The binder covered a largely helical surface of a BTB domain-containing protein from Aureobasidium pullulans, where leucine, isoleucine and aromatic side chains lay among charged ones. All structures and binding outcomes described here were computed, and none came from an experiment.

Target sequence: MTGHAAFARKFYNNPSTSDVTLTFGEERIHAHLDLLDEFSPVFRAAFKGDRFANAVTRDYAIQGYPQKVIHSMIRYVYGFELGLGEETTSEEDADFLLNVYLIGNEYKIQPLQAAAANLFEALLERVFYRDECQFKGIIETLLSFYRENELDEDLRGHWKGSTDYTLLGTVARFCDDRSS

Starting binder sequence: SMTPEERKRRMELVMEIFKNDNDTLEQLLDHIDEAVAEGKSPQEIKKRIKELLLELEAANKKAQAQKDAIDEANA

Folding the sequences together gives this model.
Amino acid sequence: MTGHAAFARKFYNNPSTSDVTLTFGEERIHAHLDLLDEFSPVFRAAFKGDRFANAVTRDYAIQGYPQKVIHSMIRYVYGFELGLGEETTSEEDADFLLNVYLIGNEYKIQPLQAAAANLFEALLERVFYRDECQFKGIIETLLSFYRENELDEDLRGHWKGSTDYTLLGTVARFCDDRSS
Amino acid sequence: SMTPEERKRRMELVMEIFKNDNDTLEQLLDHIDEAVAEGKSPQEIKKRIKELLLELEAANKKAQAQKDAIDEANA
């Protein structure tokens, strides 16, 4: 964790210093445009085109993801680590990580996608030796994910070596060079 | 700037990649079931999964390269 990351965490959800409000469902997070712009070209583009002559504080609605996933993305921008819940099933963890990968893809936050892929690989390793049926359940979750996003070419893809963070590449990397 | 012919061809390549990915994931489910029924070790199961994913990568190599070429020509 760098000193910049530790500094950014101090400003998380601080209404005294924020200049944008992120909304999703009944929740809101007070956020900082400069920090969002640093991590996400999507936020940068959305706010550069802003023509609100009278706006004091901008509002931005985030839709299409569970609130837990949205929270994880914004916390990541503020320097918090991506992590899993303590009382979740392996399939709930897989669904969460796939959604974090998806939201990271939508907002073009590549380090978040990499973090989700790394946790997904760790999940595969933890589950595989315990119960092959749970491992199959995670693969079924991945298949459902691909079916729901069938035309999103950024999510599907040809992987290139062990440093590629595509989801199929992550499964292939999990299968590589490891004996149990 | 992309021509209608390039856009159509690009979509065909995208759909081919999606089909191959979906078919491979379904085969993985079948392979896991088969391996458990045969009593294969975890190492043998991992090896079979990796072989299948490498076949997928090979099967998509040409389509991906052609899609990338269209994208570069229109970047």

The 75-residue minibinder engaged this surface with two helices. Helix 1 ran from target E153 past L143 and I139 to E132, while helix 2 returned across target F128, C175 and V171 toward H158.

## Round 1: D21N/P42A/I49N

For D21N/P42A/I49N, the predicted binding verdict was strongly unfavorable. In the starting design, binder D21 on helix 1 had rested against target L168, while on helix 2, P42 had met target F128 and Y129, and I49 target F135 and C175. The variant could not be placed reliably. A polar amide in the nonpolar surroundings of position 49 was a plausible cost, but the three effects could not be separated.

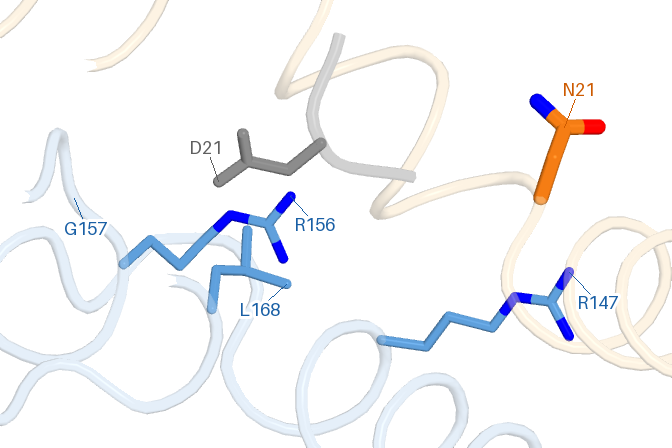
D21N is shown with the variant laid onto the earlier pose, the old side chain gray, the new one orange, and target R147, R156, G157 and L168 blue. Here and below, any dashes link polar atoms that lie close in one sampled model; the text follows the consensus of the predictions, so the two can differ.

## Round 2: N22F

The N22F variant was predicted to bind worse than the starting design, which remained the running best. Binder N22, on helix 1, had lain against target L143. Phenylalanine might seem a natural partner for leucine, but no dependable bound arrangement emerged, so its contacts were unknown.

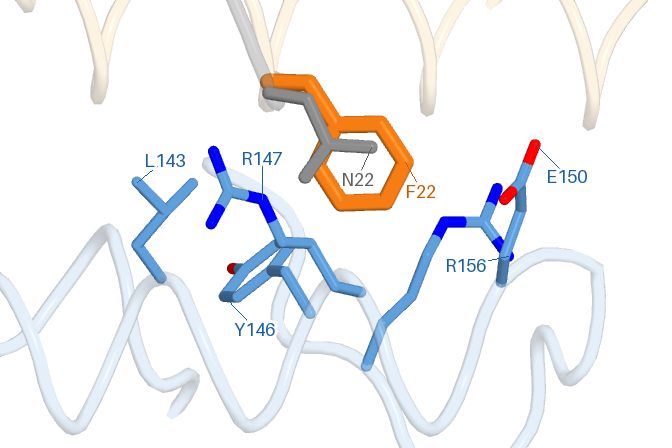
N22F is shown with target L143, Y146, R147, E150 and R156.

## Round 3: L28F/L29D/I32S

For L28F/L29D/I32S, computed affinity fell sharply relative to the running best. These helix 1 residues had covered a continuous patch: binder L28 touched target I139, L29 touched target K136, I139 and E140, and I32 touched target F135. The variant's placement was uncertain. Lost hydrophobic cover, a negative charge near target E140 or the added ring could each have contributed.

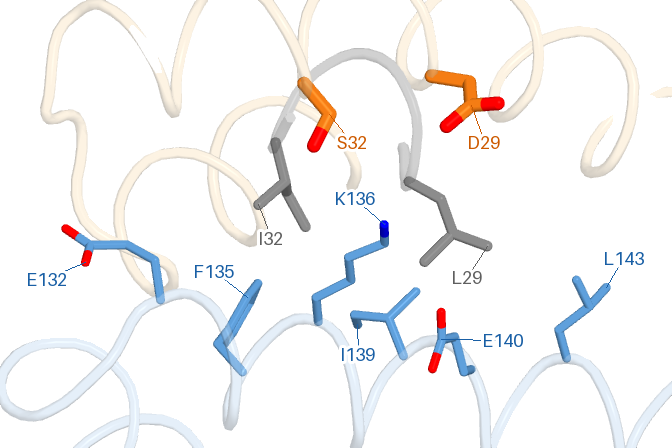
L29D and I32S are laid onto the earlier pose beside target F135, K136, I139 and E140.

## Round 4: L28I

With the binder carrying L28I, its affinity was expected to rise greatly. Leucine had packed against target I139, whereas isoleucine only grazed it, so direct contact did not explain the gain. Elsewhere, binder F18 reached target E153, binder N22 hydrogen-bonded to target R156, and binder K50 met target A172. Branching closer to the backbone may have altered how the helices settled. This variant became the running best.

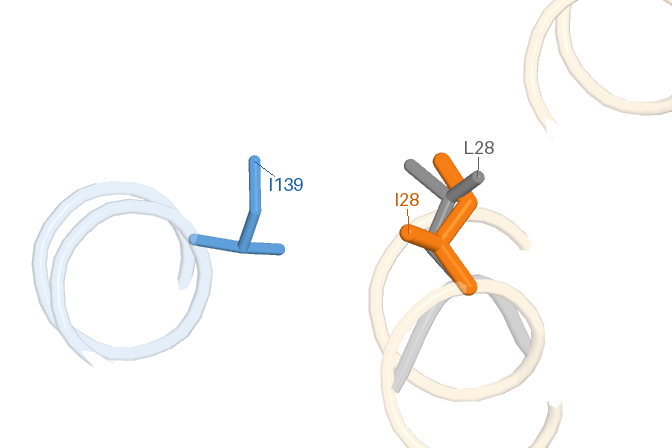
L28I is shown beside target I139.

## Round 5: A63V

The change was A63V, and the modelled hold on the target was tighter. Neither alanine nor valine at this helix 2 position kept a steady contact with the target. An effect within the binder was possible, but the interface offered no explanation. A63V joined L28I in the running best.

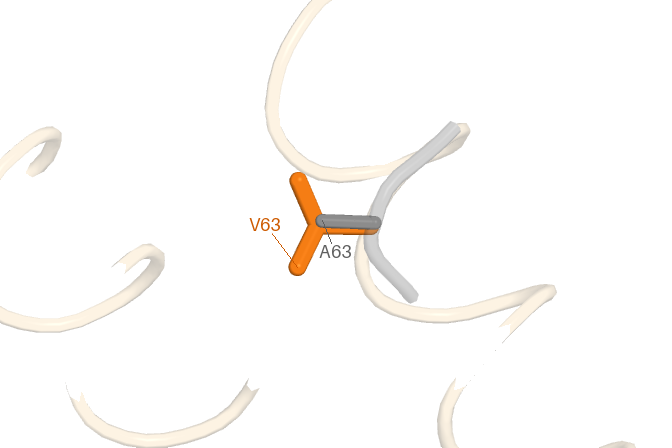
A63V is shown with no target residue near enough to draw.

## Round 6: Q64L

The predicted verdict on Q64L was neutral. On helix 2, leucine leaned against target H158 as glutamine had, suggesting that this contact did not need an amide. The salt bridge from binder K67 to target E153 disappeared without an evident net cost. The substitution was not kept.

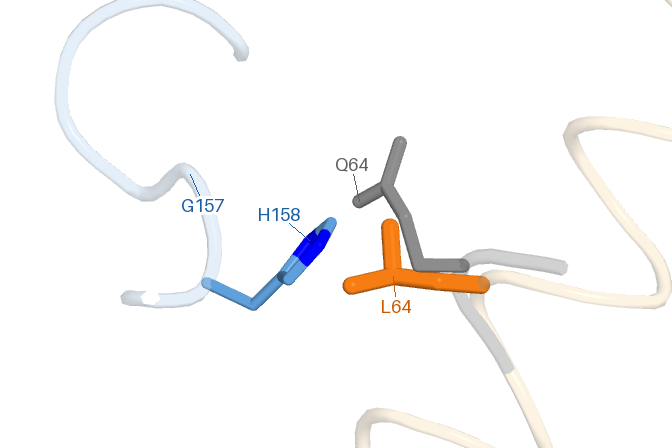
Q64L is shown with target G157 and H158.

## Round 7: N22A

The story with N22A was one of weaker predicted binding. Asparagine had packed against target L143, which the shorter alanine scarcely reached. Binder F18 gained contact with target Y146, but that apparently did not make up for trimming the side chain, and N22 stayed.

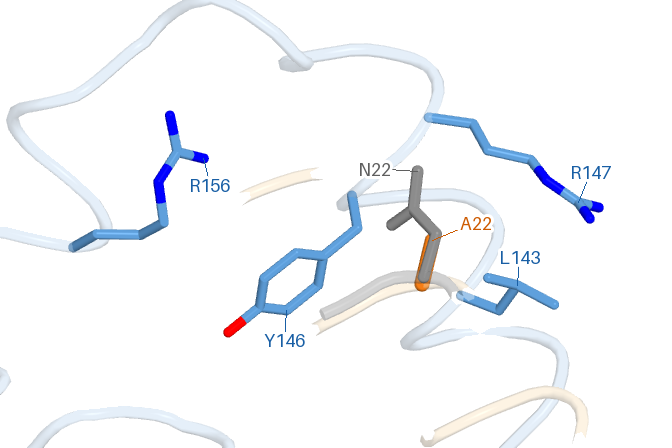
N22A is shown with target L143, Y146, R147 and R156.

## Round 8: N22M

For N22M, predicted affinity fell below that of the running best. Methionine kept the contact with target L143 and extended to Y146 and R147, so touching more of the target was not enough. With phenylalanine and alanine also faring worse, a reasonable inference was that this site suited a compact polar side chain.

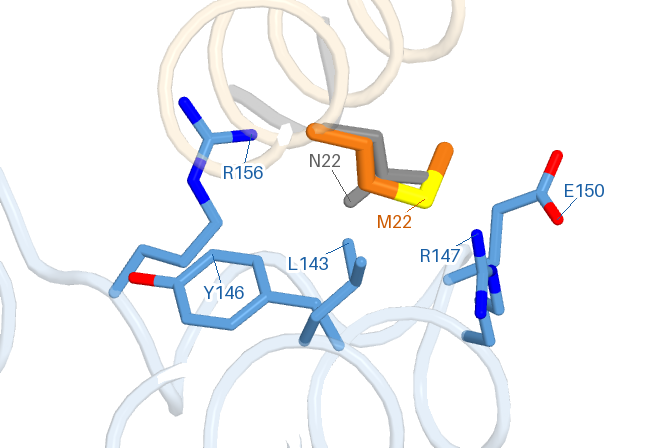
N22M is shown among target L143, Y146, R147, E150 and R156.

## Round 9: F18A/I32L/Q64Y

Once the binder carried F18A/I32L/Q64Y, its computed affinity rose. On helix 1, F18 had touched target E150, L151 and R156, of which alanine kept only R156, while L32 retained isoleucine's contacts with target F135 and K136. On helix 2, position 64 shifted from target H158 to the loop residue G157, where tyrosine packed and hydrogen-bonded to the backbone.

Binder K46 also gained a salt bridge to target E125 and packing against Y129. This comparison could not assign the credit, and all three substitutions entered the running best.

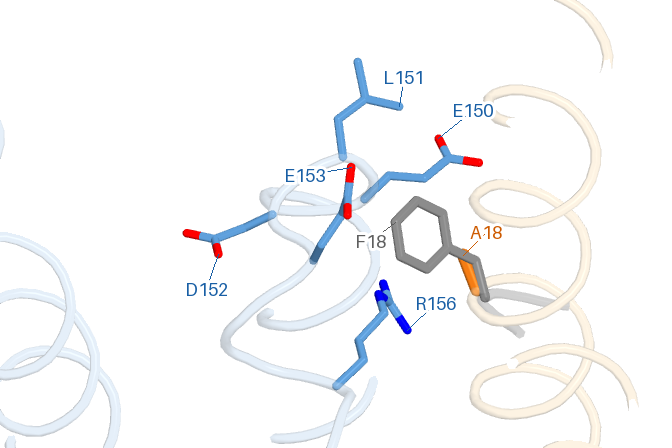
F18A is shown with target E150, L151, D152, E153 and R156.

## Round 10: L29N

The substitution was L29N, and the predicted grip was looser. Binder L29 had spanned target K136, I139 and E140, whereas asparagine only brushed them. Lysine and glutamate have nonpolar stems beneath their charged tips, and leucine probably covered these along with I139. New packing between binder D33 and target K136 did not compensate, and L29 stayed.

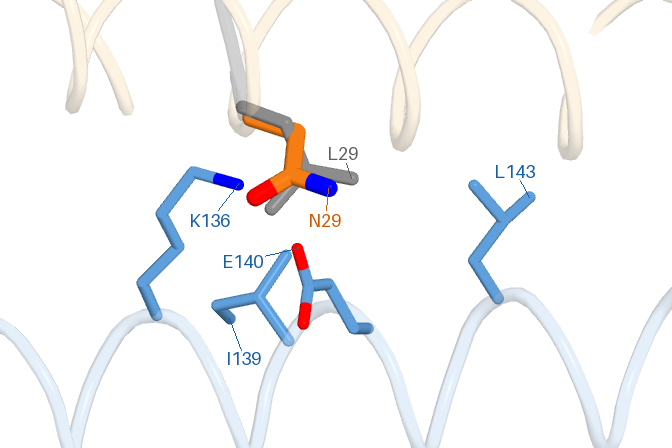
L29N is shown with target K136, I139, E140 and L143.

## Round 11: L25H

For L25H, the computed verdict was strongly unfavorable. Binder L25, on helix 1, had nestled among target L142, L143, Y146 and L168. Histidine lost L142, and its polar ring was probably a poor match for this hydrophobic cluster. Binder D21 also lost contact with target Y146, and binder K46 its salt bridge to target E125. The running best was unchanged.

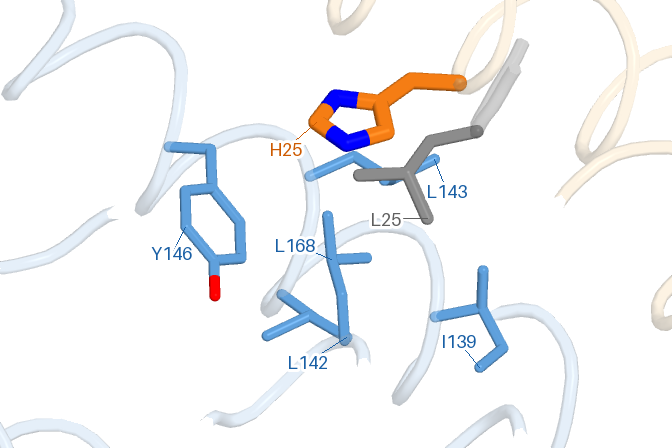
L25H is shown among target I139, L142, L143, Y146 and L168.

## Round 12: P42Y

The P42Y variant was predicted to bind about as well as the running best and was not adopted. At the start of helix 2, proline and tyrosine both lay against target F128 and Y129. The site seemed to have room for a larger ring without rewarding it.

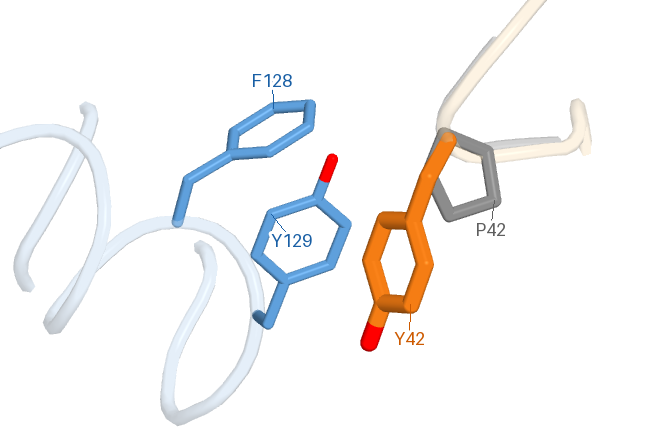
P42Y is shown beside target F128 and Y129.

## Round 13: M15Q

For M15Q, modelled affinity stayed level with the running best. Binder M15, on helix 1, had touched the target loop at E150, while glutamine made only glancing contact with target L151. The methionine contact therefore appeared to contribute little, though M15 was retained.

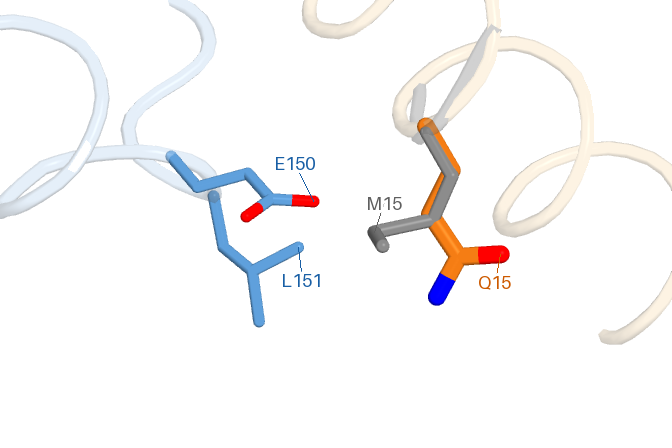
M15Q is shown with target E150 and L151.

## Round 14: I17L

With I17L in the binder, affinity was expected to hold steady. Both isomers at this helix 1 position merely skimmed target R156, so moving the branch changed little at the interface. The running best kept I17.

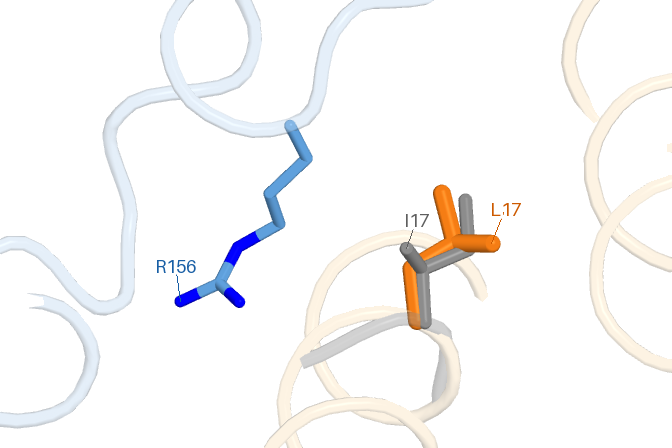
I17L is shown near target R156.

## Round 15: Y64Q

The change was Y64Q, and the computed hold was neither tighter nor looser. Restoring glutamine removed the packing and backbone hydrogen bond at target G157 and left no persistent target contact. This suggested that the gain in round 9 owed more to F18A, I32L or both. Y64 remained in the running best.

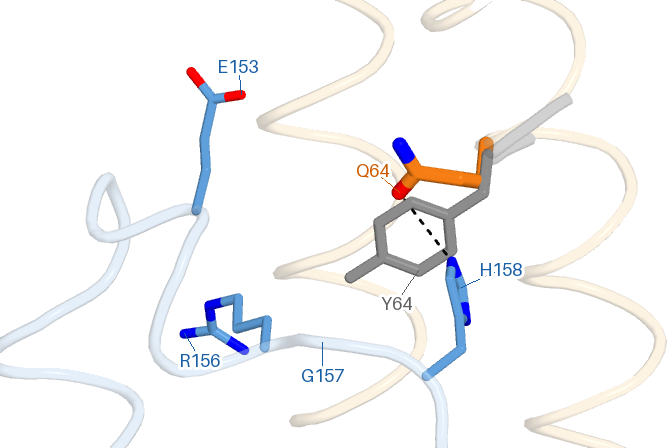
Y64Q is shown with target E153, R156, G157 and H158.

## Round 16: L32A/L53F/Y64F

The predicted verdict on L32A/L53F/Y64F was unfavorable. Binder A32 kept target K136 but lost F135. On helix 2, F53 added target L168 to leucine's contacts with V171 and A172, while binder K50 lost target A172. Binder F64, lacking the hydroxyl, left target G157 for H158 and W159.

Given the earlier tolerance at position 64, uncovering target F135 or crowding binder position 53 seemed likelier causes, though neither was tested alone. None of the three was kept.

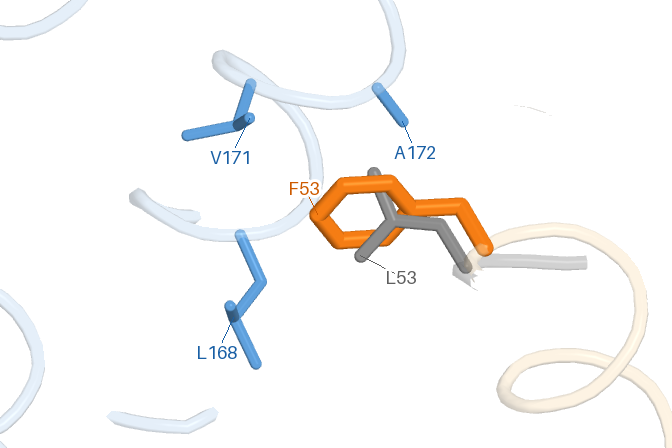
L53F is shown with target L168, V171 and A172.

## Round 17: K46F

The upshot of K46F was weaker predicted binding. Binder K46, on helix 2, had packed along target F128, Y129, F174 and C175, formed a salt bridge with E125, and hydrogen-bonded to Y129 and the F174 backbone. Phenylalanine touched target F128, F135, F174, C175, R178 and S179 but could not supply those polar bonds, a likely reason for the decline.

Nearby, binder P42 lost target Y129, binder I45 lost target F128, and binder K50 shifted its packing from target C175 to D176. Lysine stayed.

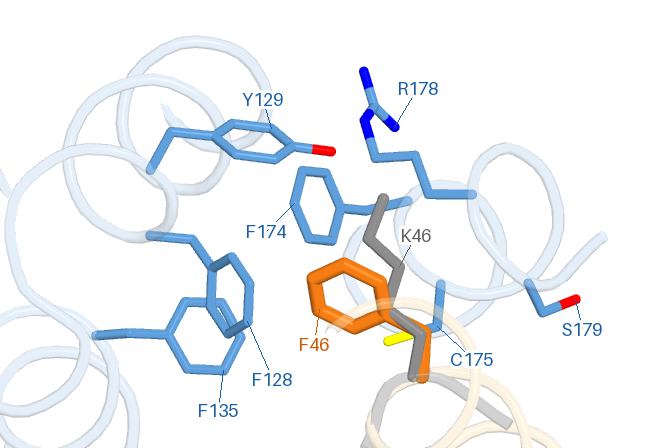
K46F is shown among target F128, Y129, F135, F174 and C175.

## Round 18: Y64S

With the binder carrying Y64S, predicted affinity held steady. Serine gave up the hydrogen bond to target G157 and rested against H158, again suggesting that position 64 had little preference for size or polarity. The running best was unchanged.

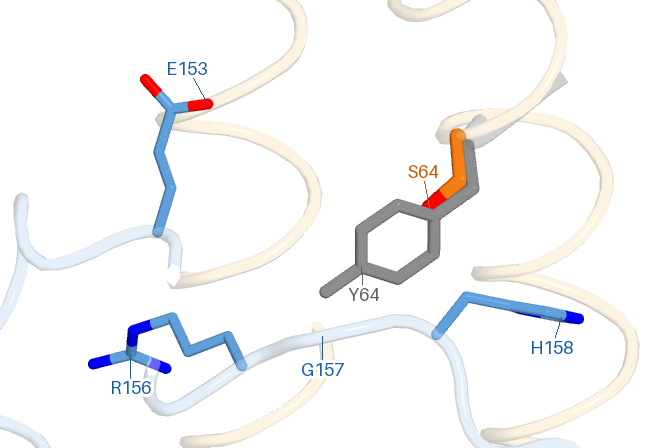
Y64S is shown with target E153, R156, G157 and H158.

## What the predictions favored

The best design overall came from round 9 and carried F18A/L28I/I32L/A63V/Q64Y. It was predicted to bind far better than the start, with a confidently modelled interface.

Final binder sequence: SMTPEERKRRMELVMEIAKNDNDTLEQILDHLDEAVAEGKSPQEIKKRIKELLLELEAANKKVYAQKDAIDEANA

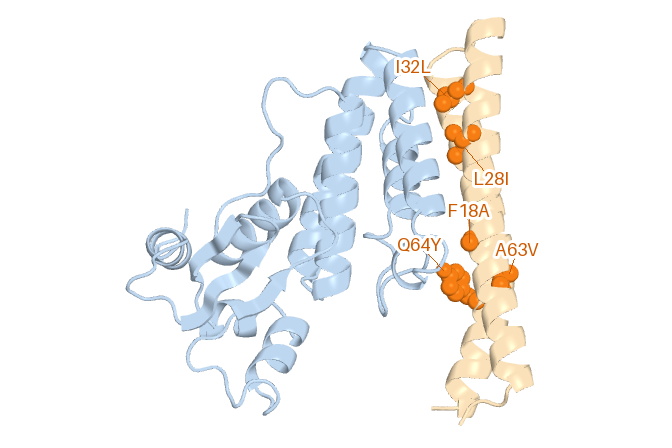
The final complex is shown with the target pale blue, the binder pale orange, and side chains that differ from the start as orange spheres.

Along binder helix 1, the predictions favored an aliphatic stripe: L25 in the cluster of target L142, L143, Y146 and L168, L29 across target I139, and probably leucine or isoleucine at 32 against target F135. Asparagine fared best of the residues tried at binder position 22. On helix 2, K46 appeared to suit its aromatic surroundings by combining a nonpolar stem with a charged, hydrogen-bonding tip. Binder I28 and V63 were favored despite little or no target contact.

Binder I49 and L53 covered target C175, V171 and A172, but were changed only in combinations. Salt bridges, never substituted directly, joined binder R10 and K67 to target E153, and binder E26, D33 and K50 to target R147, K136 and D176, respectively. Binder positions 15, 17, 42 and 64 tolerated the single substitutions tried. The predictions argued against polar residues in the aliphatic stripe, and against trading binder N22 or K46 for hydrophobic side chains simply to add contact.